Engineer: How does a nanobody grip a mostly helical surface where oily side chains sit among charged ones? It has to cover the former without stranding the latter away from water. Our target is a tail assembly chaperone protein from Caudoviricetes.

The target sequence is: MQEQKVVTIKGKDYTVQFPNVGQYYQIEVNKQRLSGGYYNTLLQNPTVSASNALDAIDIEATLSVICPQLLRDLKVGSLSELGLQDFQELRKIYLEQIFPFLKEGYDLLKS

The starting nanobody is: EVQLVESGGGVVQPGGSLRLSCVASRILSMRELMAWYRQTPGNQRDWLATIDFLGDAKYADSVKGRFTVSRDNAKNTVYLQMNSLRPEDTALYYCRDELYDYWGQGTLVTVSS

The two are predicted to dock like this:
Amino acid sequence: MQEQKVVTIKGKDYTVQFPNVGQYYQIEVNKQRLSGGYYNTLLQNPTVSASNALDAIDIEATLSVICPQLLRDLKVGSLSELGLQDFQELRKIYLEQIFPFLKEGYDLLKS
Amino acid sequence: EVQLVESGGGVVQPGGSLRLSCVASRILSMRELMAWYRQTPGNQRDWLATIDFLGDAKYADSVKGRFTVSRDNAKNTVYLQMNSLRPEDTALYYCRDELYDYWGQGTLVTVSS
């Protein structure tokens, strides 16, 4: 099992750690905190805006645990402060390179 | 913009099997639900199955047990495995992104002897 993955963003390399069980739990806790407790409400109202908000929450909740340097380098207090193009670029990298790595862990936890 | 391209349609005998593919040019959100629909001439498109980004699927009662939807996120591809095909399964089959409301052009499935 790969224990880490390197992703390159704007010419800089970032090492993403494969999360352990406690880190998966911390990610879920972070989602509730970042959404102000409205995570499930956003899930139940599947608009494009709600979906963008949930994606931003998921990405921030996850990266704060497994790659905090990337968030620090964005120099914002929250991903909600990013310009739309910067957010779309980050989300593309996350979906293509980081999430498949995490899905291996989710699949193991289901089995 | 996302483009969806279905493939794998064809002519098959009753009782046969066919696997459809839907390739998306990219995925924009972890919240995209991908769905399969089918349409016969003069009728509305009928929902068959939906699969979320994690691979969790739901099915219409008319196809439960015969059809299976799956996905390969590395290839941006959703599949519809159709087994025990019947003449009434003859239709144009569409892939849809439910969040952004994108449709493919469809792939024709004909079930006949």
């Amino acid at each position: 099992m790969q224990e880490q993955k390197v992703v390159t963003i704007k010419g800089k390399d970032y090492t993403v750690q494969f999360p352990n069980v406690g880190q998966y739990y911390q990610i879920e806790v972070n989602k509730q905190r970042l959404s102000g407790g409205y995570y499930n409400t956003l899930l139940q109202n599947p608009t494009v805006s709600a979906s963008n908000a949930l994606d931003a929450i998921d990405i921030e909740a996850t990266l704060s645990v497994i790659c905090p340097q990337l968030l620090r380098d964005l120099k914002v207090g929250s991903l909600s402060e990013l310009g739309l193009q910067d957010f779309q670029e980050l989300r593309k990298i996350y979906l293509e390179q980081i999430f498949p790595f995490l899905k291996e862990g989710y699949d193991l936890l289901k089995s | 913009e996302v483009q969806l391209v279905e493939s794998g349609g064809g002519v098959v005998q009753p009782g046969g099997s066919l696997r459809l593919s839907c390739v998306a040019s990219r995925i924009l959100s972890m919240r995209e639900l991908m769905a399969w629909y089918r349409q016969t001439p003069g009728n509305q498109r009928d929902w068959l199955a939906t699969i979320d980004f994690l691979g969790d699927a739901k099915y219409a009662d008319s196809v439960k047990g015969r059809f299976t939807v799956s996905r390969d996120n590395a290839k941006n591809t959703v599949y519809l495995q159709m087994n025990s095909l019947r003449p009434e399964d003859t239709a144009l089959y569409y892939c849809r992104d439910e969040l952004y409301d994108y449709w493919g052009q469809g792939t024709l499935v004909t079930v006949s002897s």

Analyst: Every structure and binding effect here is computed, not measured. Numbering runs sequentially along each chain, without an antibody scheme. Initially, binder M30 in CDR1 lies against target D55, I59, Y94 and L95, while CDR2 reaches target F99 and CDR3 covers target V48. Each round mutates the template, meaning the best binder so far.

Engineer: The first round combines R31→H and E32→N in CDR1 with F53→V and D56→K in CDR2. R31 and D56 form salt bridges with target D58 and K110 respectively, F53 touches target L95 and F99, and E32 has no steady partner. Would binding remain the same?

Analyst: No, it is predicted to increase, and this becomes the template. H31 hydrogen-bonds to target D58 and S51, while positions 32, 53 and 56 make little or no contact. Binder I27 takes over target L95 and F99, and binder R26 pairs with target E96. No single mutation can take the credit.

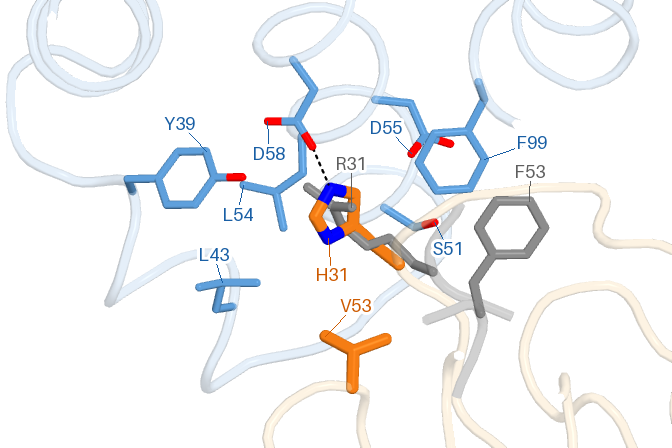
R31→H and F53→V are shown with old side chains gray, new ones orange, and target residues, including L43, D58 and F99, blue. Dashes in these pictures mark polar contacts in a single prediction; the text goes by what most predictions agree on, which may be fewer bonds.

Engineer: Next come R26→I, I27→L, V53→G and Y100→L. R26 and I27 hold those new contacts, V53 grazes target L43, and Y100 in CDR3 hydrogen-bonds to target N52 and R91. Does this weaken or strengthen binding?

Analyst: It greatly weakens predicted binding. No reliable pose emerges, so losing the salt bridge and hydrogen bonds is only a possible explanation.

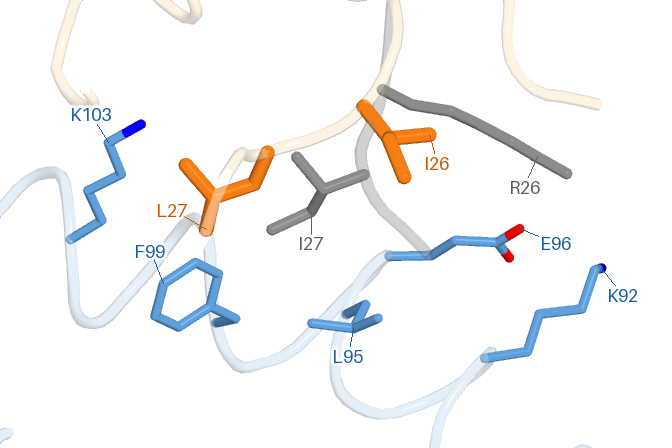
I27→L and R26→I are overlaid on the template's pose near target L95, E96 and F99.

Engineer: What happens to affinity with D52→N in CDR2 and E98→L in CDR3? D52 only brushes target L43, and E98 has no stable contact.

Analyst: Predicted affinity rises sharply, and both mutations enter the template. The pose shifts: binder N52 hydrogen-bonds to the backbone of target L43 and rests on P46, binder L98 covers target V48, and binder L33 gains target T47. Shedding two negative charges plausibly suits this uncharged patch.

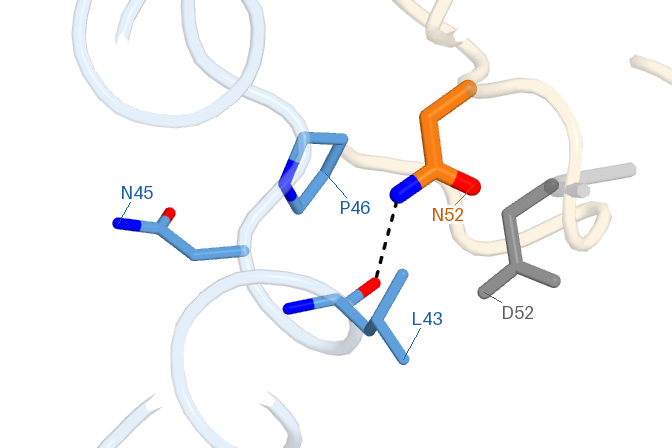
D52→N is shown beside target L43, N45 and P46.

Engineer: Evaluate R26→F, L33→S, L54→T and L98→D together. R26 pairs with target E96, L33 spans target P46, T47 and V48, binder L54 touches target L43, and L98 sits on target V48.

Analyst: The variant probably underperforms the template by a wide margin, and its placement is uncertain. Swapping three leucines for polar residues may strip away hydrophobic packing, though the salt-bridging arginine goes too.

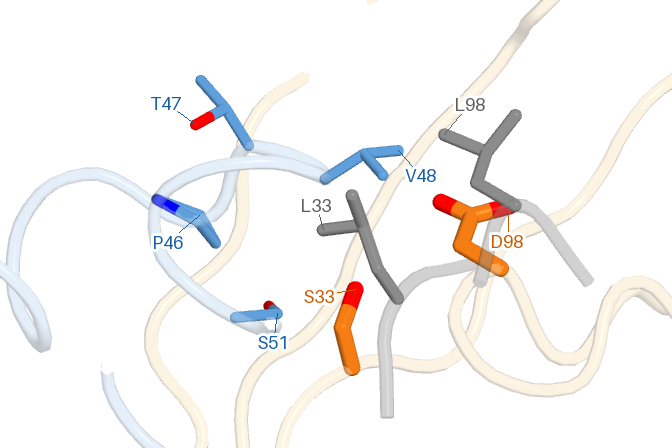
L33→S and L98→D appear with target P46, T47, V48 and S51.

Engineer: If L33→V, at the CDR1 position spanning target P46 to V48, were the only difference from the template, would binding remain the same?

Analyst: No, it is expected to decrease greatly. V33 only skims those residues, and binder M30 loses its backbone hydrogen bond to target D55. Valine is still hydrophobic but one carbon shorter, so reach seems to matter here.

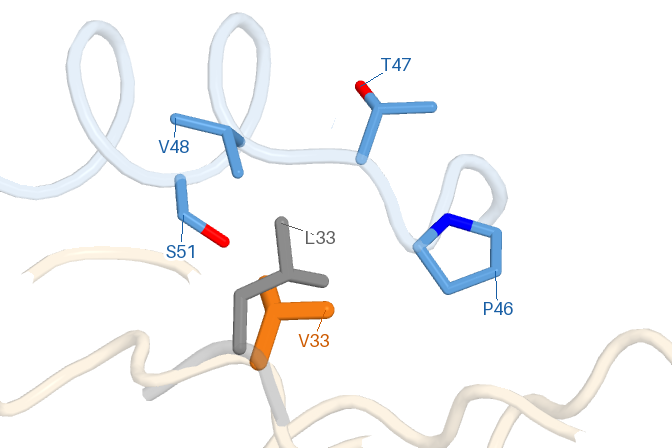
L33→V is drawn against target P46, T47, V48 and S51.

Engineer: Binder N52 bonds to the backbone of target L43 and touches P46. Does N52→I weaken or strengthen binding?

Analyst: It weakens modelled binding severely. I52 still touches target P46, but the hydrogen bond disappears, as does one between binder K56 and target Q44. An amide can satisfy an exposed backbone group and a hydrocarbon cannot, which likely explains the difference.

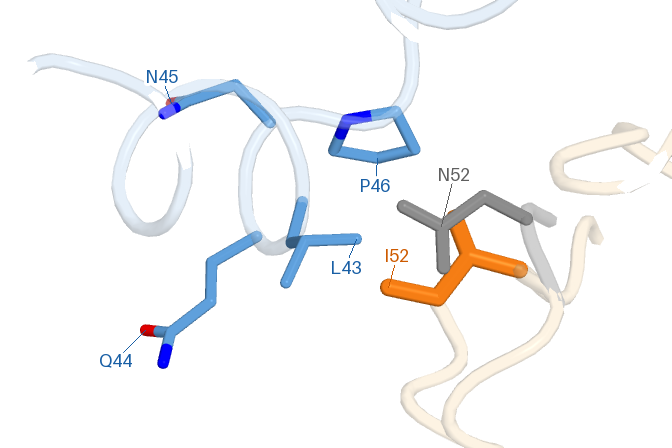
N52→I is shown near target L43, Q44, N45 and P46.

Engineer: What happens to affinity with S29→G and M30→F? S29 leans on target R91. M30 nestles among target D55, I59, Y94, L95 and F99, with its backbone bonded to D55.

Analyst: Computed affinity falls steeply. F30 keeps only target F99, G29 makes glancing contacts, and binder H31 also loses its backbone bond to target D55. A rigid ring may not fit where flexible methionine does, although glycine could loosen the loop as well.

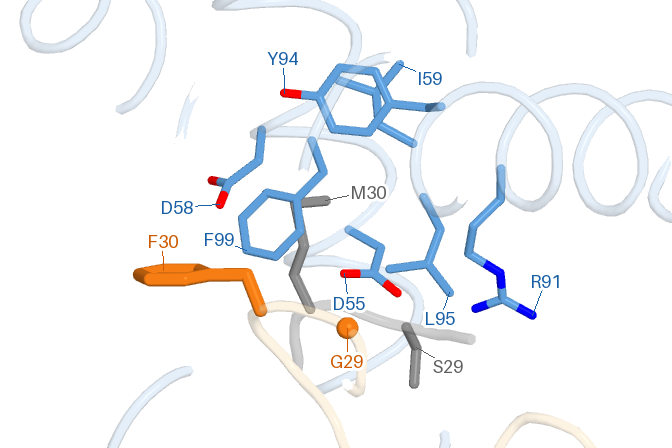
M30→F and S29→G appear among target D55, I59, R91, Y94, L95 and F99.

Engineer: Evaluate S29→R with L99→Q. S29 touches target R91, while L99 in CDR3 lies against target V48, S51 and R91 and makes a backbone bond to Q88.

Analyst: The pair probably underperforms the template. Q99 hydrogen-bonds to target N52, D55 and R91 but gives up the leucine's packing, and R29 sits close to target K103. Either the lost packing or repulsion between those positive charges could outweigh the new bonds.

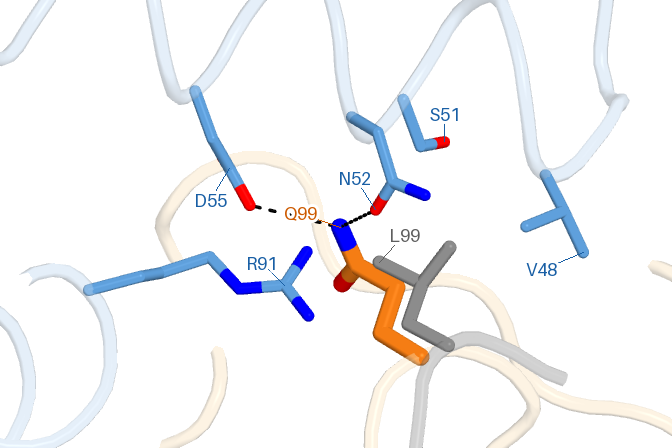
L99→Q is drawn with target V48, S51, N52, D55 and R91.

Engineer: R26 forms a salt bridge with target E96. If R26→K were the only difference, would binding remain the same?

Analyst: No, it is predicted to increase, and K26 joins the template. Lysine keeps the positive charge and the same salt bridge, so the contacts do not explain the gain.

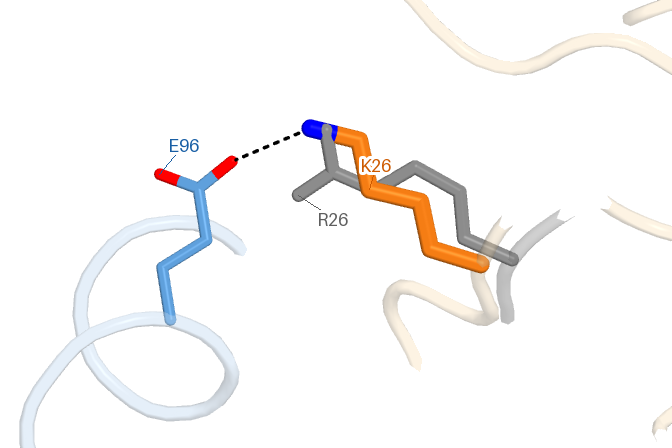
R26→K is shown beside target E96.

Engineer: T50 and K58 in CDR2 both rest on target P46. Does combining T50→F and K58→R weaken or strengthen binding?

Analyst: It weakens predicted binding. R58 keeps target P46 and adds a hydrogen bond to N45, but F50 hardly meets the proline. The bulky ring may fit poorly against this loop.

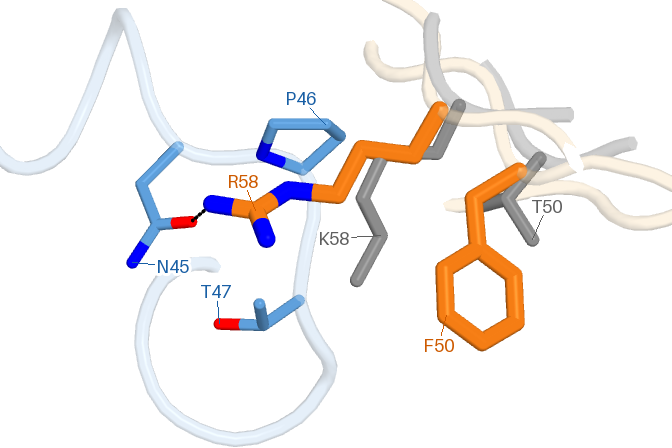
K58→R and T50→F appear near target N45, P46 and T47.

Engineer: What happens to affinity when T50→G alone is introduced at that contact with target P46?

Analyst: Modelled affinity falls. Glycine has no side chain and makes no steady contact, suggesting that threonine's modest packing on the proline is useful.

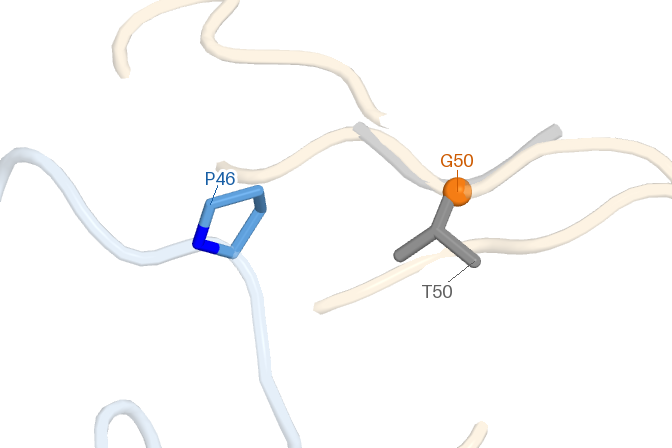
T50→G is drawn beside target P46.

Engineer: Evaluate Y100→R. In the template, Y100 lies against target Q88 and R91, hydrogen-bonding to R91 and to the backbone of Q88.

Analyst: It probably falls far short of the template. R100 touches target L95 instead, and the binder loses both the K26 salt bridge and the M30 backbone bond. A positive charge may be unwelcome beside target R91, where tyrosine offers a neutral ring and a hydroxyl.

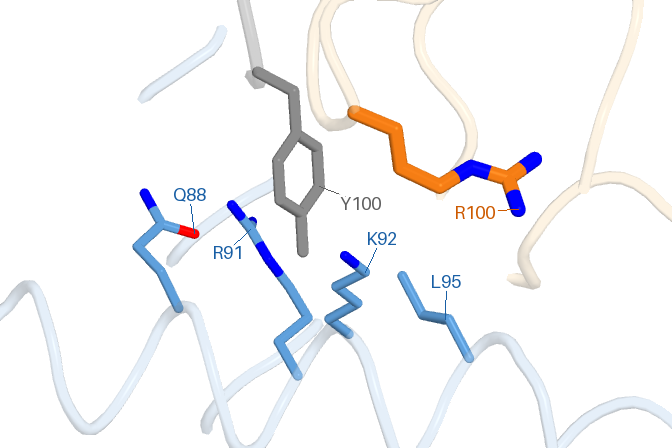
Y100→R is shown with target Q88, R91, K92 and L95.

Engineer: L28 in CDR1 rests on target K92 and E96, and M30 occupies the patch around target I59 and Y94. With only L28→E and M30→I changed, would binding remain the same?

Analyst: No, a large decrease is expected. The binder adopts a different pose, in which neither new residue holds a contact. Glutamate might be repelled by target E96, or branched isoleucine might not fit methionine's place.

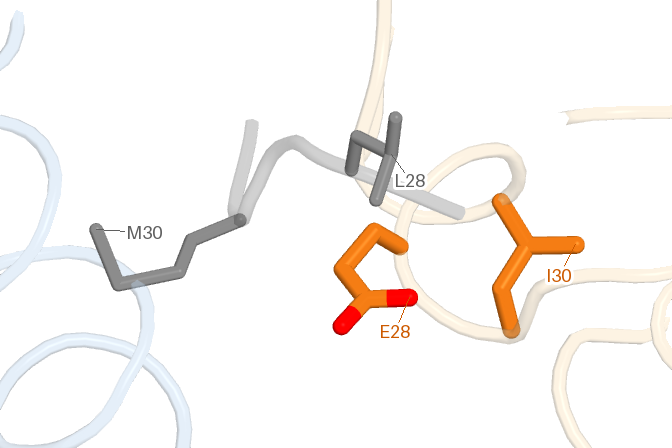
M30→I and L28→E are shown with the template laid onto the variant's pose.

Engineer: Does H31→F with Y100→G weaken or strengthen binding? H31 touches target S51, L54 and D55 and hydrogen-bonds to D58, while Y100 holds target Q88 and R91.

Analyst: It weakens computed binding drastically, leaving no trustworthy pose to inspect. Phenylalanine cannot replace histidine's side-chain hydrogen bond, and glycine removes the tyrosine ring, so either could be responsible.

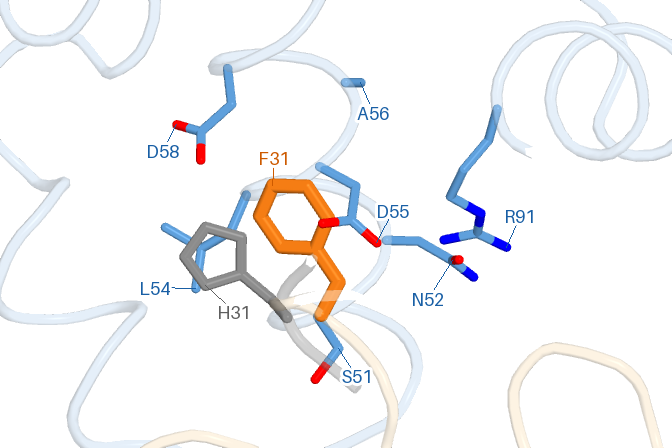
H31→F is overlaid on the template's pose near target S51, L54, D55 and D58.

Engineer: What happens to affinity with L99→H, where the leucine touches target V48, S51 and R91?

Analyst: Predicted affinity falls. H99 adds hydrogen bonds to target N52 and R91 but loses V48, just as glutamine does. Extra polar bonds apparently do not repay the loss of that hydrophobic contact.

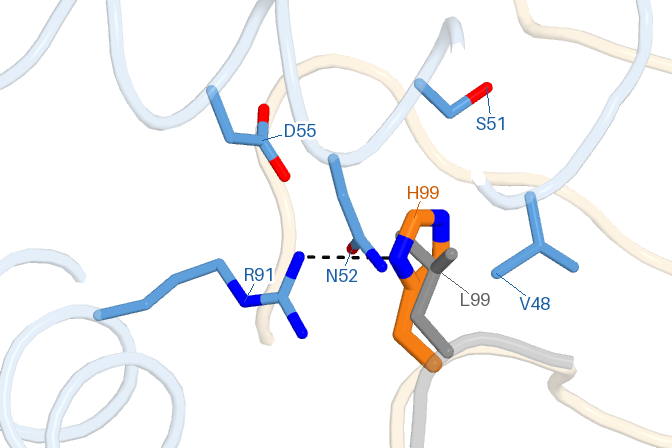
L99→H appears among target V48, S51, N52, D55 and R91.

Engineer: Evaluate S29→N, T50→V, A57→S and Y100→L. S29 touches target R91, T50 rests on target P46, A57 in CDR2 grazes that proline, and Y100 holds target Q88 and R91.

Analyst: The set probably underperforms the template. N29 moves to target L95, V50 and S57 only brush target P46, and L100 has no steady partner. The binder's K26 salt bridge also goes. Losing tyrosine is a plausible cause, given the arginine result, but this round does not isolate it.

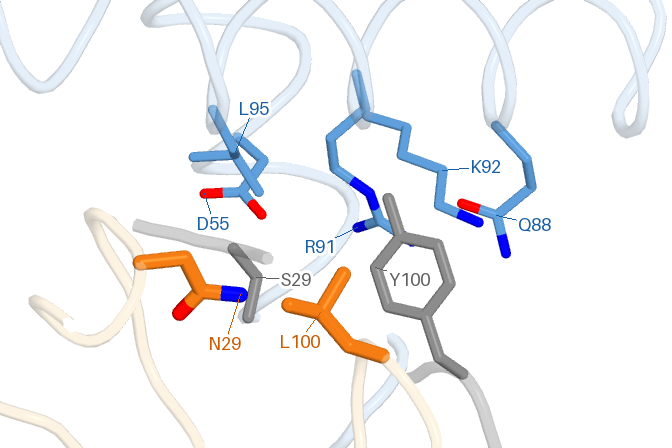
S29→N and Y100→L are drawn with target D55, Q88, R91, K92 and L95.

Engineer: Which design comes out best overall?

Analyst: The template carrying R26→K, R31→H, E32→N, D52→N, F53→V, D56→K and E98→L. It is predicted to bind far better than the starting nanobody, and its interface is modelled with confidence.

Its sequence is: EVQLVESGGGVVQPGGSLRLSCVASKILSMHNLMAWYRQTPGNQRDWLATINVLGKAKYADSVKGRFTVSRDNAKNTVYLQMNSLRPEDTALYYCRDLLYDYWGQGTLVTVSS

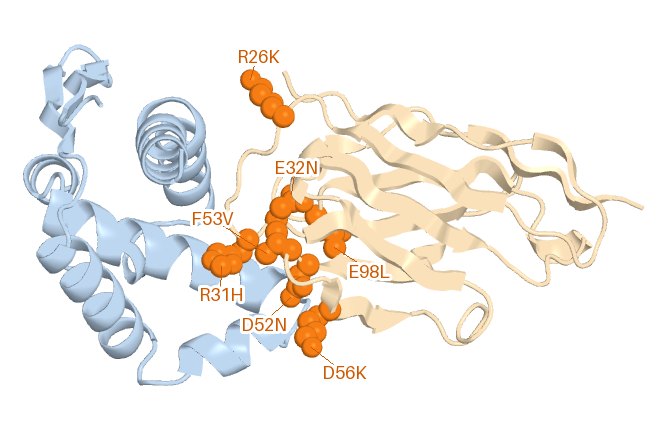
The whole complex shows the target in pale blue and the binder in pale orange, with side chains that differ from the start as orange spheres.

Engineer: So what does this target want from a binder?

Analyst: Along the target's helices, the predictions favor flexible, hydrophobic M30 against target I59, Y94, L95 and F99, with H31 hydrogen-bonding to target D58, although neither position is mutated alone. Opposite target E96, they prefer lysine to arginine at position 26. In CDR3, they favor leucines at 98 and 99 over target V48, and tyrosine at 100 against target Q88 and R91.

Around the target's P46 loop, they favor leucine's reach at 33, a compact threonine at 50, and an amide at 52 that bonds to the backbone of target L43.

They argue against shortening the side chain at 33, removing it at 50, making 52 purely hydrophobic, or replacing the tyrosine at 100. Placing like charges together also looks risky, and so does trading the packing at 99 for extra hydrogen bonds.